Designing a nanobody against a DUF1433 protein

How can a binder cover greasy, exposed strands while also satisfying the charges beside them? This site on a DUF1433 domain-containing protein from Bacillales poses that problem: nonpolar side chains gain from burial, whereas charged groups and backbone edges need partners to replace the water they lose.

Target sequence: MLRRILLLVLAALILQGCNDMSKEEKEEIVEKSTESAVQYFKEQKGWNVVINEHEFTDRTDGTEIFLFGYEKGNKDNKVHAMVNFAEGKYEVSLIGFDEDK

Starting nanobody (VHH): EVQLVESGGGLVKPGGSLRLSCAASGFISGIKYMAWFRQAPGKEREFVSAITKGGFLFYVDSVKGRFTISRDNAKNSLYLQMNSLRAEDTAVYYCAAGNKGPDLAEDYDYWGQGTLVTVSS

A model of the two together, with the target as the first chain:
Amino acid sequence: MLRRILLLVLAALILQGCNDMSKEEKEEIVEKSTESAVQYFKEQKGWNVVINEHEFTDRTDGTEIFLFGYEKGNKDNKVHAMVNFAEGKYEVSLIGFDEDK
Amino acid sequence: EVQLVESGGGLVKPGGSLRLSCAASGFISGIKYMAWFRQAPGKEREFVSAITKGGFLFYVDSVKGRFTISRDNAKNSLYLQMNSLRAEDTAVYYCAAGNKGPDLAEDYDYWGQGTLVTVSS
């Protein structure tokens, strides 16, 4: 009885970090996801972008962040990127852009 | 409730073009995303392109430069212009509407019946 309770407490402590992200973890995700998105727009479109908004979502079991911004020097060229940050891999899954571009 | 009806599918040779249409009816003012998905024989339904209420466009990489998504708000219609068609574009194409995101099938609550596109020599 006591041995089982100890094991459940240890398991709960280990698992606590998987479901609740700290402020520091969220800031790291935003920073690294922004780096990946900026590089992606440069490589795929030749655009230097500024990312100035983000939104965490519950899509993909909470492993995806939406990023918003614009082309540097051309604020009318709005951009959107989705980055999957699962397993410490900051991979752009999709980009969105203004229908006039 | 939203209803979607696709049209414009057919048989076309590689390098050819088709334009798909999707007529939407019902309560569409609350819809954030409209999209095209496709399903090839023996494969899962996959994302092709989406457009947001605000006018953002999304494309899967394999169709960039060849396909153009557009809409006509006065006719409540969504379109997919498909150029430079290839054999691997053969699929049933579905129109979808939803609010959760642009590119996952589970993002979409409303689906049309599909229209068949066959690209063959």
């Amino acid at each position: 009885m006591l041995r089982r309770i100890l094991l459940l407490v240890l398991a709960a402590l280990i698992l606590q970090g998987c479901n609740d992200m700290s402020k520091e973890e969220k800031e790291e995700i935003v920073e690294k996801s922004t780096e990946s998105a900026v590089q992606y727009f440069k490589e795929q479109k030749g655009w230097n972008v500024v990312i100035n908004e983000h939104e965490f979502t519950d899509r993909t079991d909470g492993t995806e962040i939406f990023l918003f911004g614009y082309e540097k020097g051309n604020k009318d060229n709005k951009v959107h990127a989705m980055v999957n940050f699962a397993e410490g891999k900051y991979e752009v899954s999709l980009i969105g852009f203004d229908e006039d571009k | 409730e939203v209803q979607l009806v696709e049209s414009g599918g057919g048989l076309v040779k590689p390098g050819g073009s088709l334009r798909l249409s999707c007529a939407a009816s019902g309560f569409i003012s609350g819809i954030k995303y409209m999209a095209w998905f496709r399903q090839a024989p023996g494969k899962e339904r996959e994302f092709v392109s989406a457009i947001t209420k605000g006018g953002f466009l999304f494309y899967v990489d394999s169709v960039k430069g060849r396909f153009t998504i557009s809409r006509d708000n006065a006719k409540n219609s969504l379109y997919l212009q498909m150029n430079s068609l290839r054999a691997e574009d053969t699929a049933v194409y579905y129109c979808a509407a939803g609010n959760k995101g642009p590119d996952l099938a589970e993002d979409y609550d409303y689906w049309g019946q599909g229209t068949l596109v066959t690209v063959s020599s």

Numbering runs sequentially along each chain and follows no antibody scheme. All structures and binding outcomes here are computed rather than measured.

At the start, the binder's CDR2 loop lies against the target's K78 to H80, L94 to F97, and E99, while CDR3 meets the target's R59, M82 and L94. Each mutant is compared with the running best, initially this starting design.

1. Problem: The binder's F58, in CDR2, rests against the target's H80, L94, I95 and G96. Should F58→G be considered a downgrade? Solution: Yes, a large predicted downgrade. The mutant has no reliable bound pose, probably because glycine leaves bare the strand surface that the ring covers.

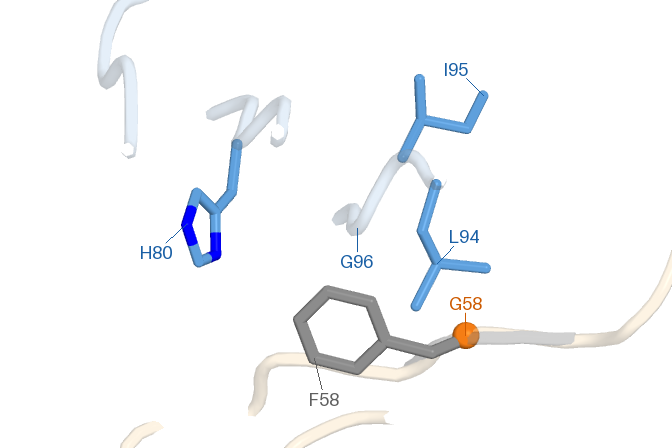
F58→G is laid onto the earlier pose, with the old residue gray, the new one orange, and the target's H80, L94, I95 and G96 blue. In every panel, a dashed line is a polar contact in that particular model; only those that persist from model to model count as bonds in the text.

2. Problem: The binder's L104, in CDR3, leans on the target's R59. What consequence does L104→R have for binding? Solution: Predicted binding becomes much weaker, and the complex cannot be modelled with confidence. Repulsion between neighbouring arginines may compound the loss of leucine's packing.

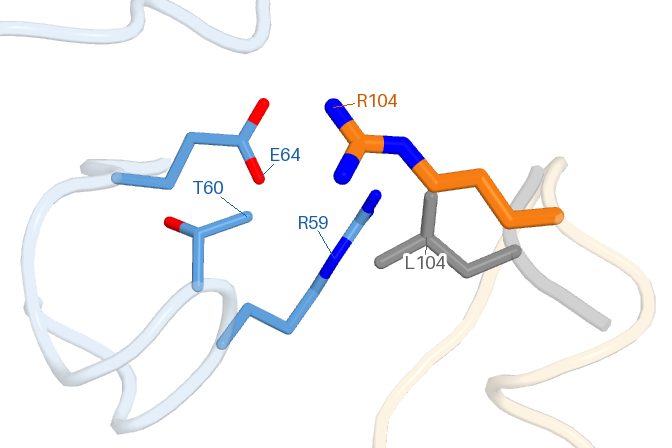
L104→R is shown with the target's R59, T60 and E64.

3. Problem: The binder's F56, in CDR2, contacts the target's K78, V79 and F97. Is F56→W a favourable change? Solution: No, it is predicted to be very unfavourable. No dependable pose emerges, perhaps because tryptophan's double ring is too bulky for this spot.

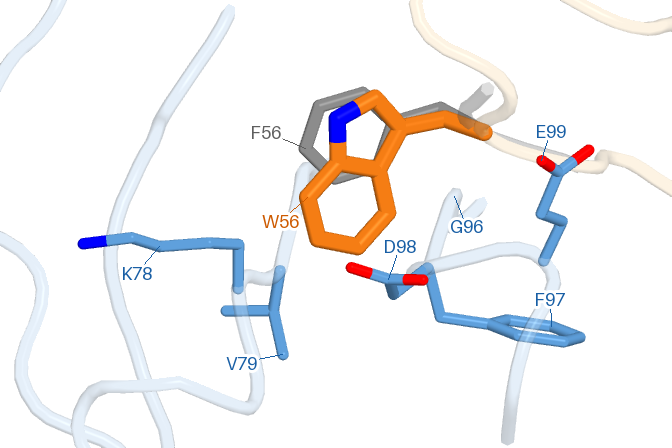
F56→W is overlaid on the earlier pose near the target's K78, V79 and F97.

4. Problem: The binder's P102, in CDR3, sits against the target's M82 and L94. Is P102→I a step down from the running best? Solution: Yes, a steep one in the prediction, leaving the binder's placement uncertain. Isoleucine is also nonpolar, so the loss may reflect proline's compact shape or its restraint of the loop.

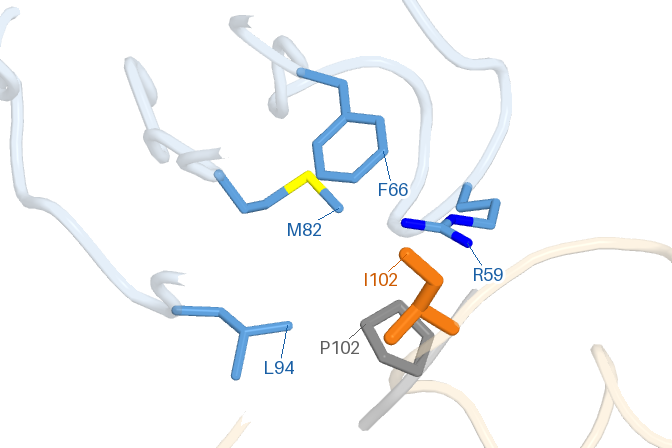
P102→I appears with the target's R59, F66, M82 and L94.

5. Problem: The binder's D103, in CDR3, forms a salt bridge with the target's R59 and touches its L94. How does D103→V affect binding? Solution: Computed binding becomes far weaker, with no trustworthy pose. Valine could suit a leucine neighbour but cannot pair with arginine, which is the likely cost.

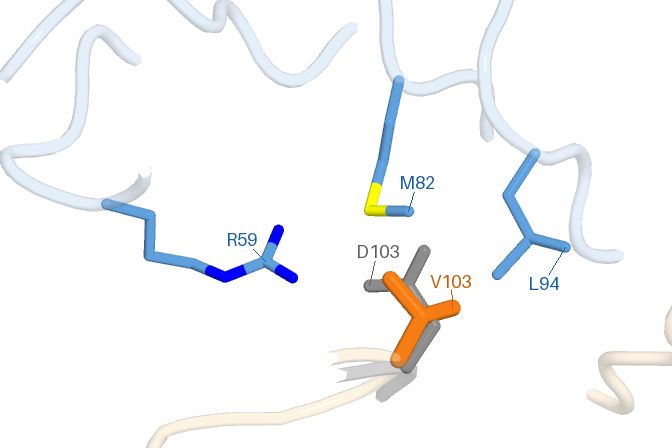
D103→V is placed on the earlier pose beside the target's R59, M82 and L94.

6. Problem: The binder's K100, in CDR3, only grazes the target's R59 and F66. Does K100→E favour binding? Solution: No, the prediction is unfavourable, and the bound arrangement is uncertain. Glutamate might be expected to attract the arginine, so these faint contacts do not explain the result.

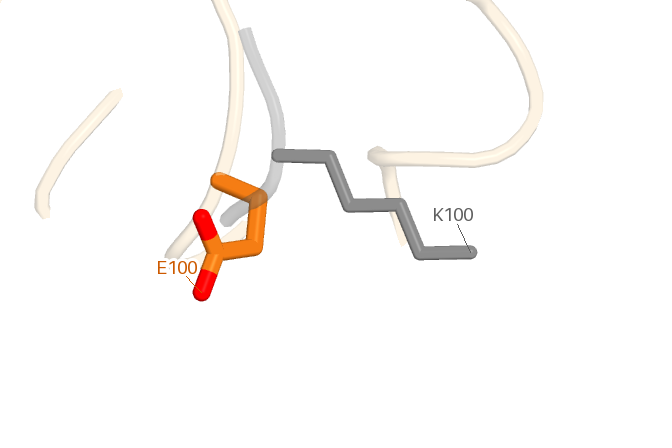
K100→E is shown with no target residue close enough to draw.

7. Problem: D103→F puts an aromatic ring where the binder's aspartate meets the target's R59 and L94. Does this count as a downgrade? Solution: Yes, a severe predicted downgrade, without a convincing pose. Rings can stack against arginine, but that apparently cannot replace the salt bridge here.

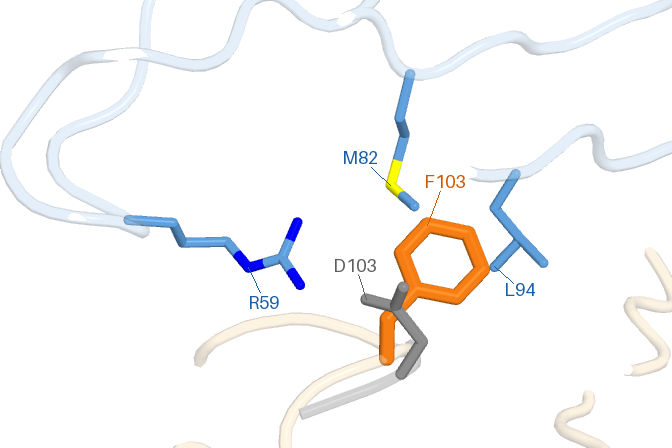
D103→F is superimposed on the earlier pose with the target's R59, M82 and L94.

8. Problem: D103→Y offers the same target residues, R59 and L94, a ring bearing a hydroxyl. What happens to binding? Solution: It is predicted to weaken greatly, and the binder finds no clear placement. Tyrosine can form hydrogen bonds, so what is missing is probably aspartate's charge or small size.

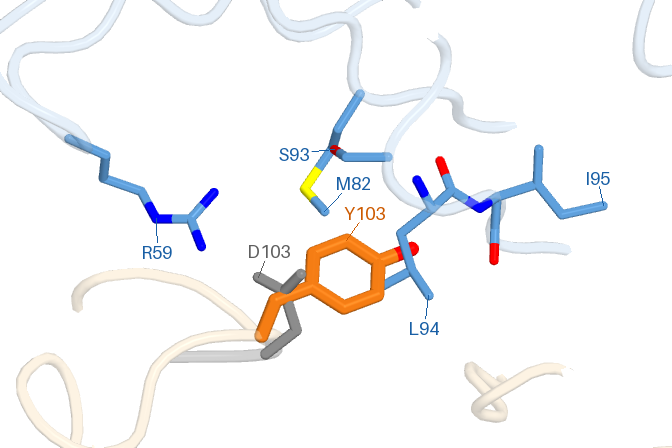
D103→Y is laid onto the earlier pose among the target's R59, M82, S93, L94 and I95.

9. Problem: L104→Q makes the binder's leucine, which lies against the target's R59, polar but uncharged. Is that favourable? Solution: No, it is computed to be unfavourable, with an unreliable pose. Since glutamine and arginine both lose, this position seems to prefer nonpolar contact.

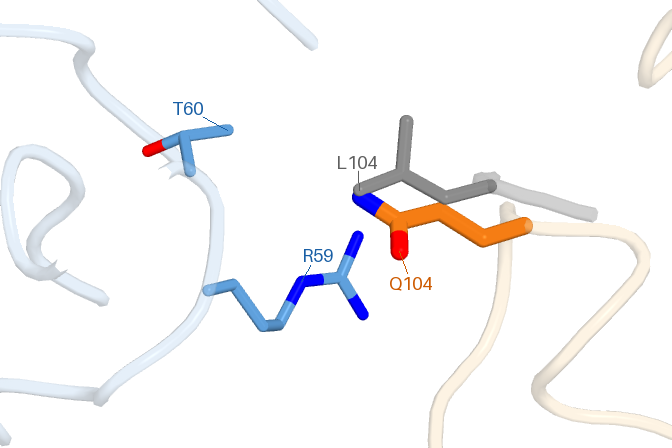
L104→Q is drawn beside the target's R59 and T60.

10. Problem: The binder's G55, in CDR2, shares a backbone-to-backbone hydrogen bond with the target's E99. Should G55→R be considered a downgrade? Solution: No, it is a predicted upgrade and becomes the running best. The backbone bond persists, and the binder's F56 gains contact with the target's F68 and H80. A positive side chain plausibly suits the target's acidic stretch of D98, E99 and D100, although no salt bridge appears in this mutant.

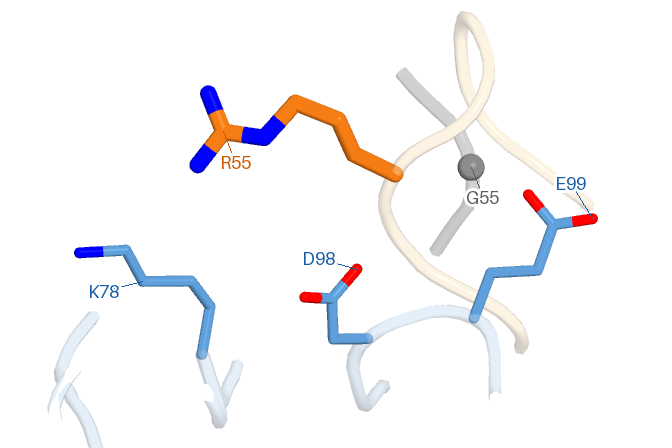
G55→R is shown with the target's K78, D98 and E99.

11. Problem: The binder's T52, in CDR2, makes no lasting contact with the target. What consequence does T52→N have? Solution: Predicted binding becomes weaker, so threonine stays. Asparagine makes no lasting contact either, while the backbone of the binder's G101 gains a hydrogen bond to the target's R59. The contacts leave the loss unexplained.

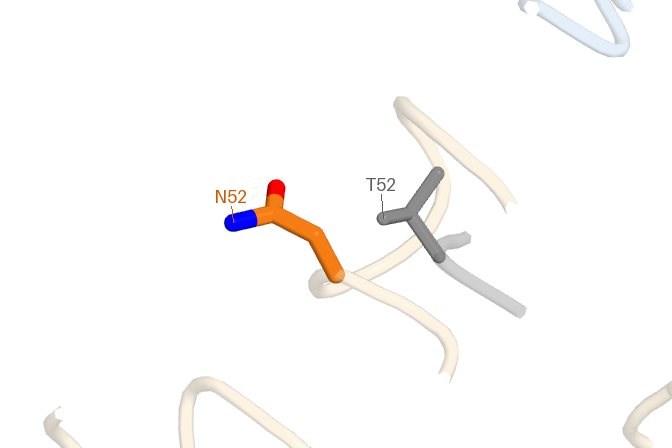
T52→N appears with no target residue near enough to include.

12. Problem: K100→Q removes the charge from the binder's lysine that brushes the target's R59 and F66. Is this substitution favourable? Solution: No, it is predicted to be strongly unfavourable, with no secure pose. Both replacements of this lysine lose, hinting at a role in shaping CDR3 that the target contacts do not reveal.

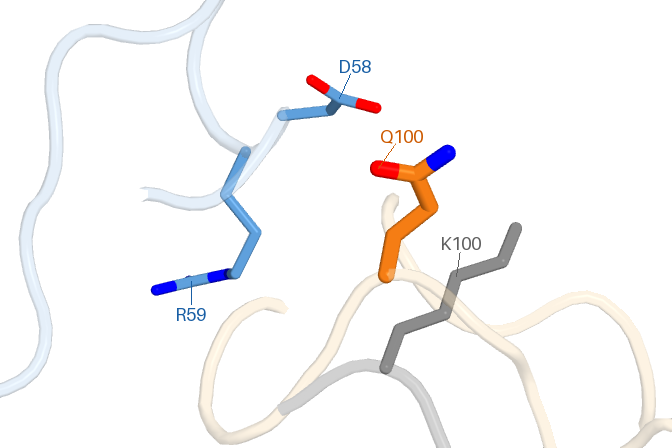
K100→Q is drawn with the target's D58 and R59.

13. Problem: With R55 now in the binder, its D103 still pairs with the target's R59 and touches L94. Is D103→Y a downgrade in this setting? Solution: Yes, again a large predicted downgrade with an uncertain pose. The substitution in CDR2 does not seem to relieve CDR3's need for the salt bridge.

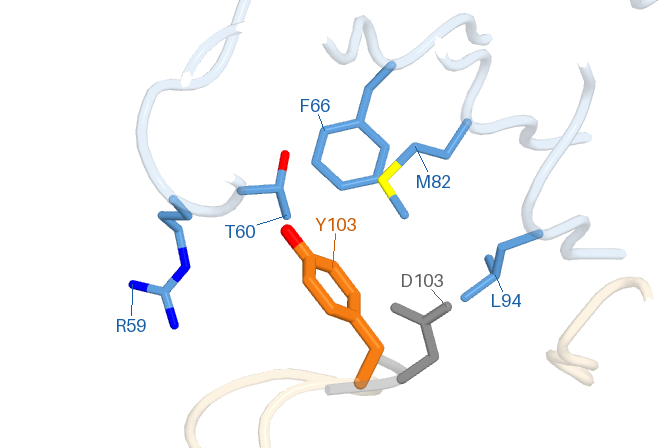
D103→Y appears among the target's R59, T60, F66, M82 and L94.

14. Problem: The binder's R55 bonds through its backbone to the target's E99. What does R55→Y do to binding? Solution: Modelled binding becomes weaker, so arginine stays. Tyrosine loses the backbone bond and only skims the target's F97, D98 and E99. A neutral ring is probably a poorer match for this acidic stretch.

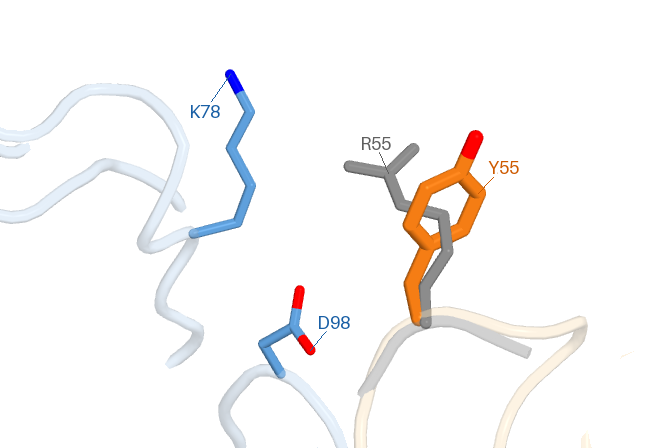
R55→Y is shown beside the target's K78 and D98.

15. Problem: F58→Y adds a hydroxyl to the binder's ring that covers the target's H80, L94, I95 and G96. Is this a favourable change? Solution: Yes, it is predicted to be favourable, and Y58 joins R55 in the running best. Tyrosine keeps those contacts and adds a hydrogen bond to the target's H80, while the binder's F56 reaches the target's G96. The gain likely comes from adding a polar bond without giving up the ring.

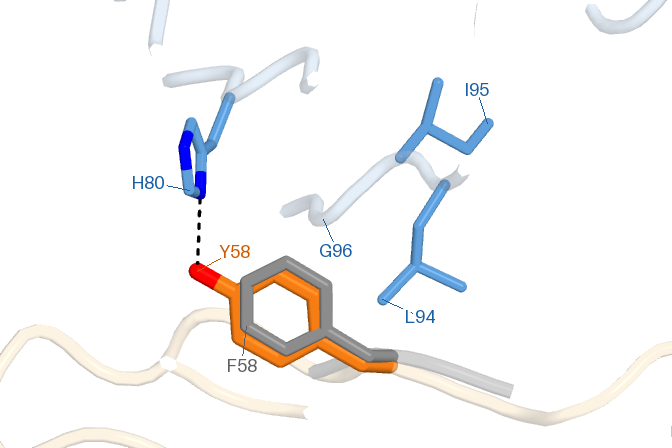
F58→Y is drawn with the target's H80, L94, I95 and G96.

16. Problem: The binder's F56 now touches the target's F68, K78, V79, H80, G96 and F97. Is F56→L a downgrade from the running best? Solution: No, it is a computed upgrade and is carried forward. Leucine contacts only the target's K78 and F97, so broader contact cannot explain the gain. Together with tryptophan's loss, this suggests that a smaller nonpolar side chain fits more comfortably.

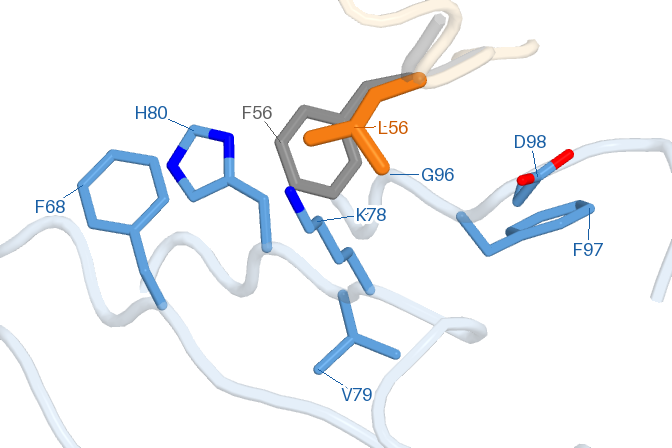
F56→L appears among the target's F68, K78, V79, H80, G96 and F97.

17. Problem: The binder's L57, in CDR2, hydrogen-bonds backbone to backbone with the target's F97 and rests on its E99. What consequence does L57→V have? Solution: Predicted binding becomes stronger, and the substitution is kept. Valine retains both interactions and also nestles against F97. The binder's L56 gains contact with the target's G96, and the binder's Y59 now touches and hydrogen-bonds to the target's E99. Valine's preference for an extended backbone may steady the strand pairing.

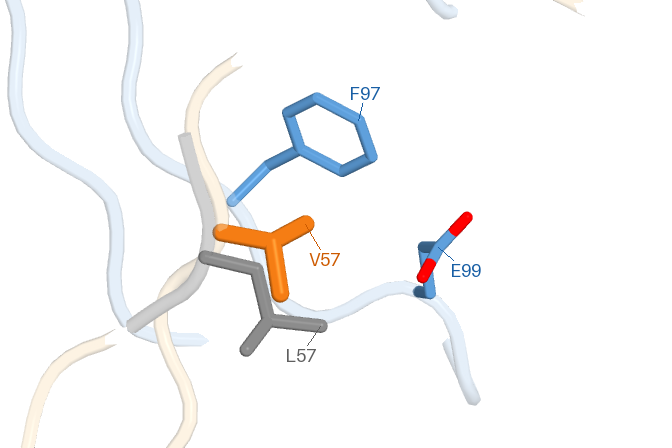
L57→V is shown with the target's F97 and E99.

The overall best design carries G55→R, F56→L, L57→V and F58→Y. It is predicted to bind far better than the start, with a confidently modelled interface.

Final sequence: EVQLVESGGGLVKPGGSLRLSCAASGFISGIKYMAWFRQAPGKEREFVSAITKGRLVYYVDSVKGRFTISRDNAKNSLYLQMNSLRAEDTAVYYCAAGNKGPDLAEDYDYWGQGTLVTVSS

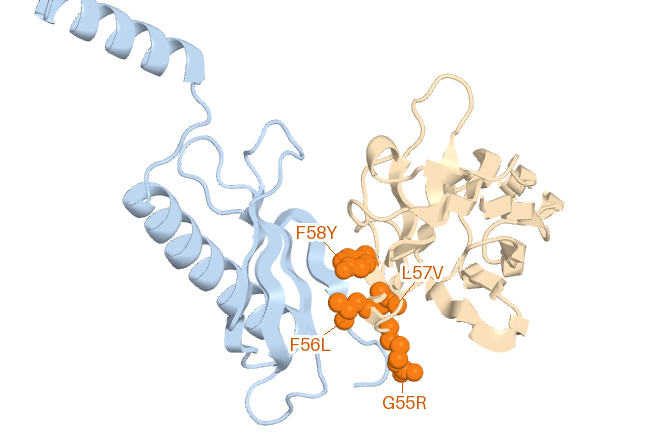
The whole final complex shows the target in pale blue and the binder in pale orange, with side chains that differ from the start as orange spheres.

What does this target want from a binder? The predictions favour a CDR2 that pairs with the backbone of the target's F97, with valine preferred to leucine at binder position 57. On either side, they favour leucine over aromatic rings at 56, and tyrosine at 58 to cover the strands and bond to the target's H80. Arginine is preferred at 55, where the final model shows salt bridges to the target's D98 and D100 in place of the earlier backbone bond. The binder's Y59 meets the target's F97 and E99, and its framework residue F47 lies against the target's L94, though neither is varied here.

In CDR3, the predictions favour keeping P102 against the target's M82 and L94, and surrounding the target's R59 with the binder's acidic D103 and D107 and nonpolar L104. They argue against removing the ring at binder position 58, enlarging 56, placing tyrosine at 55, trading D103 for a nonpolar or aromatic residue, or making 104 polar or positive. They also favour retaining the binder's T52 and K100: a residue with little target contact is not necessarily free to change.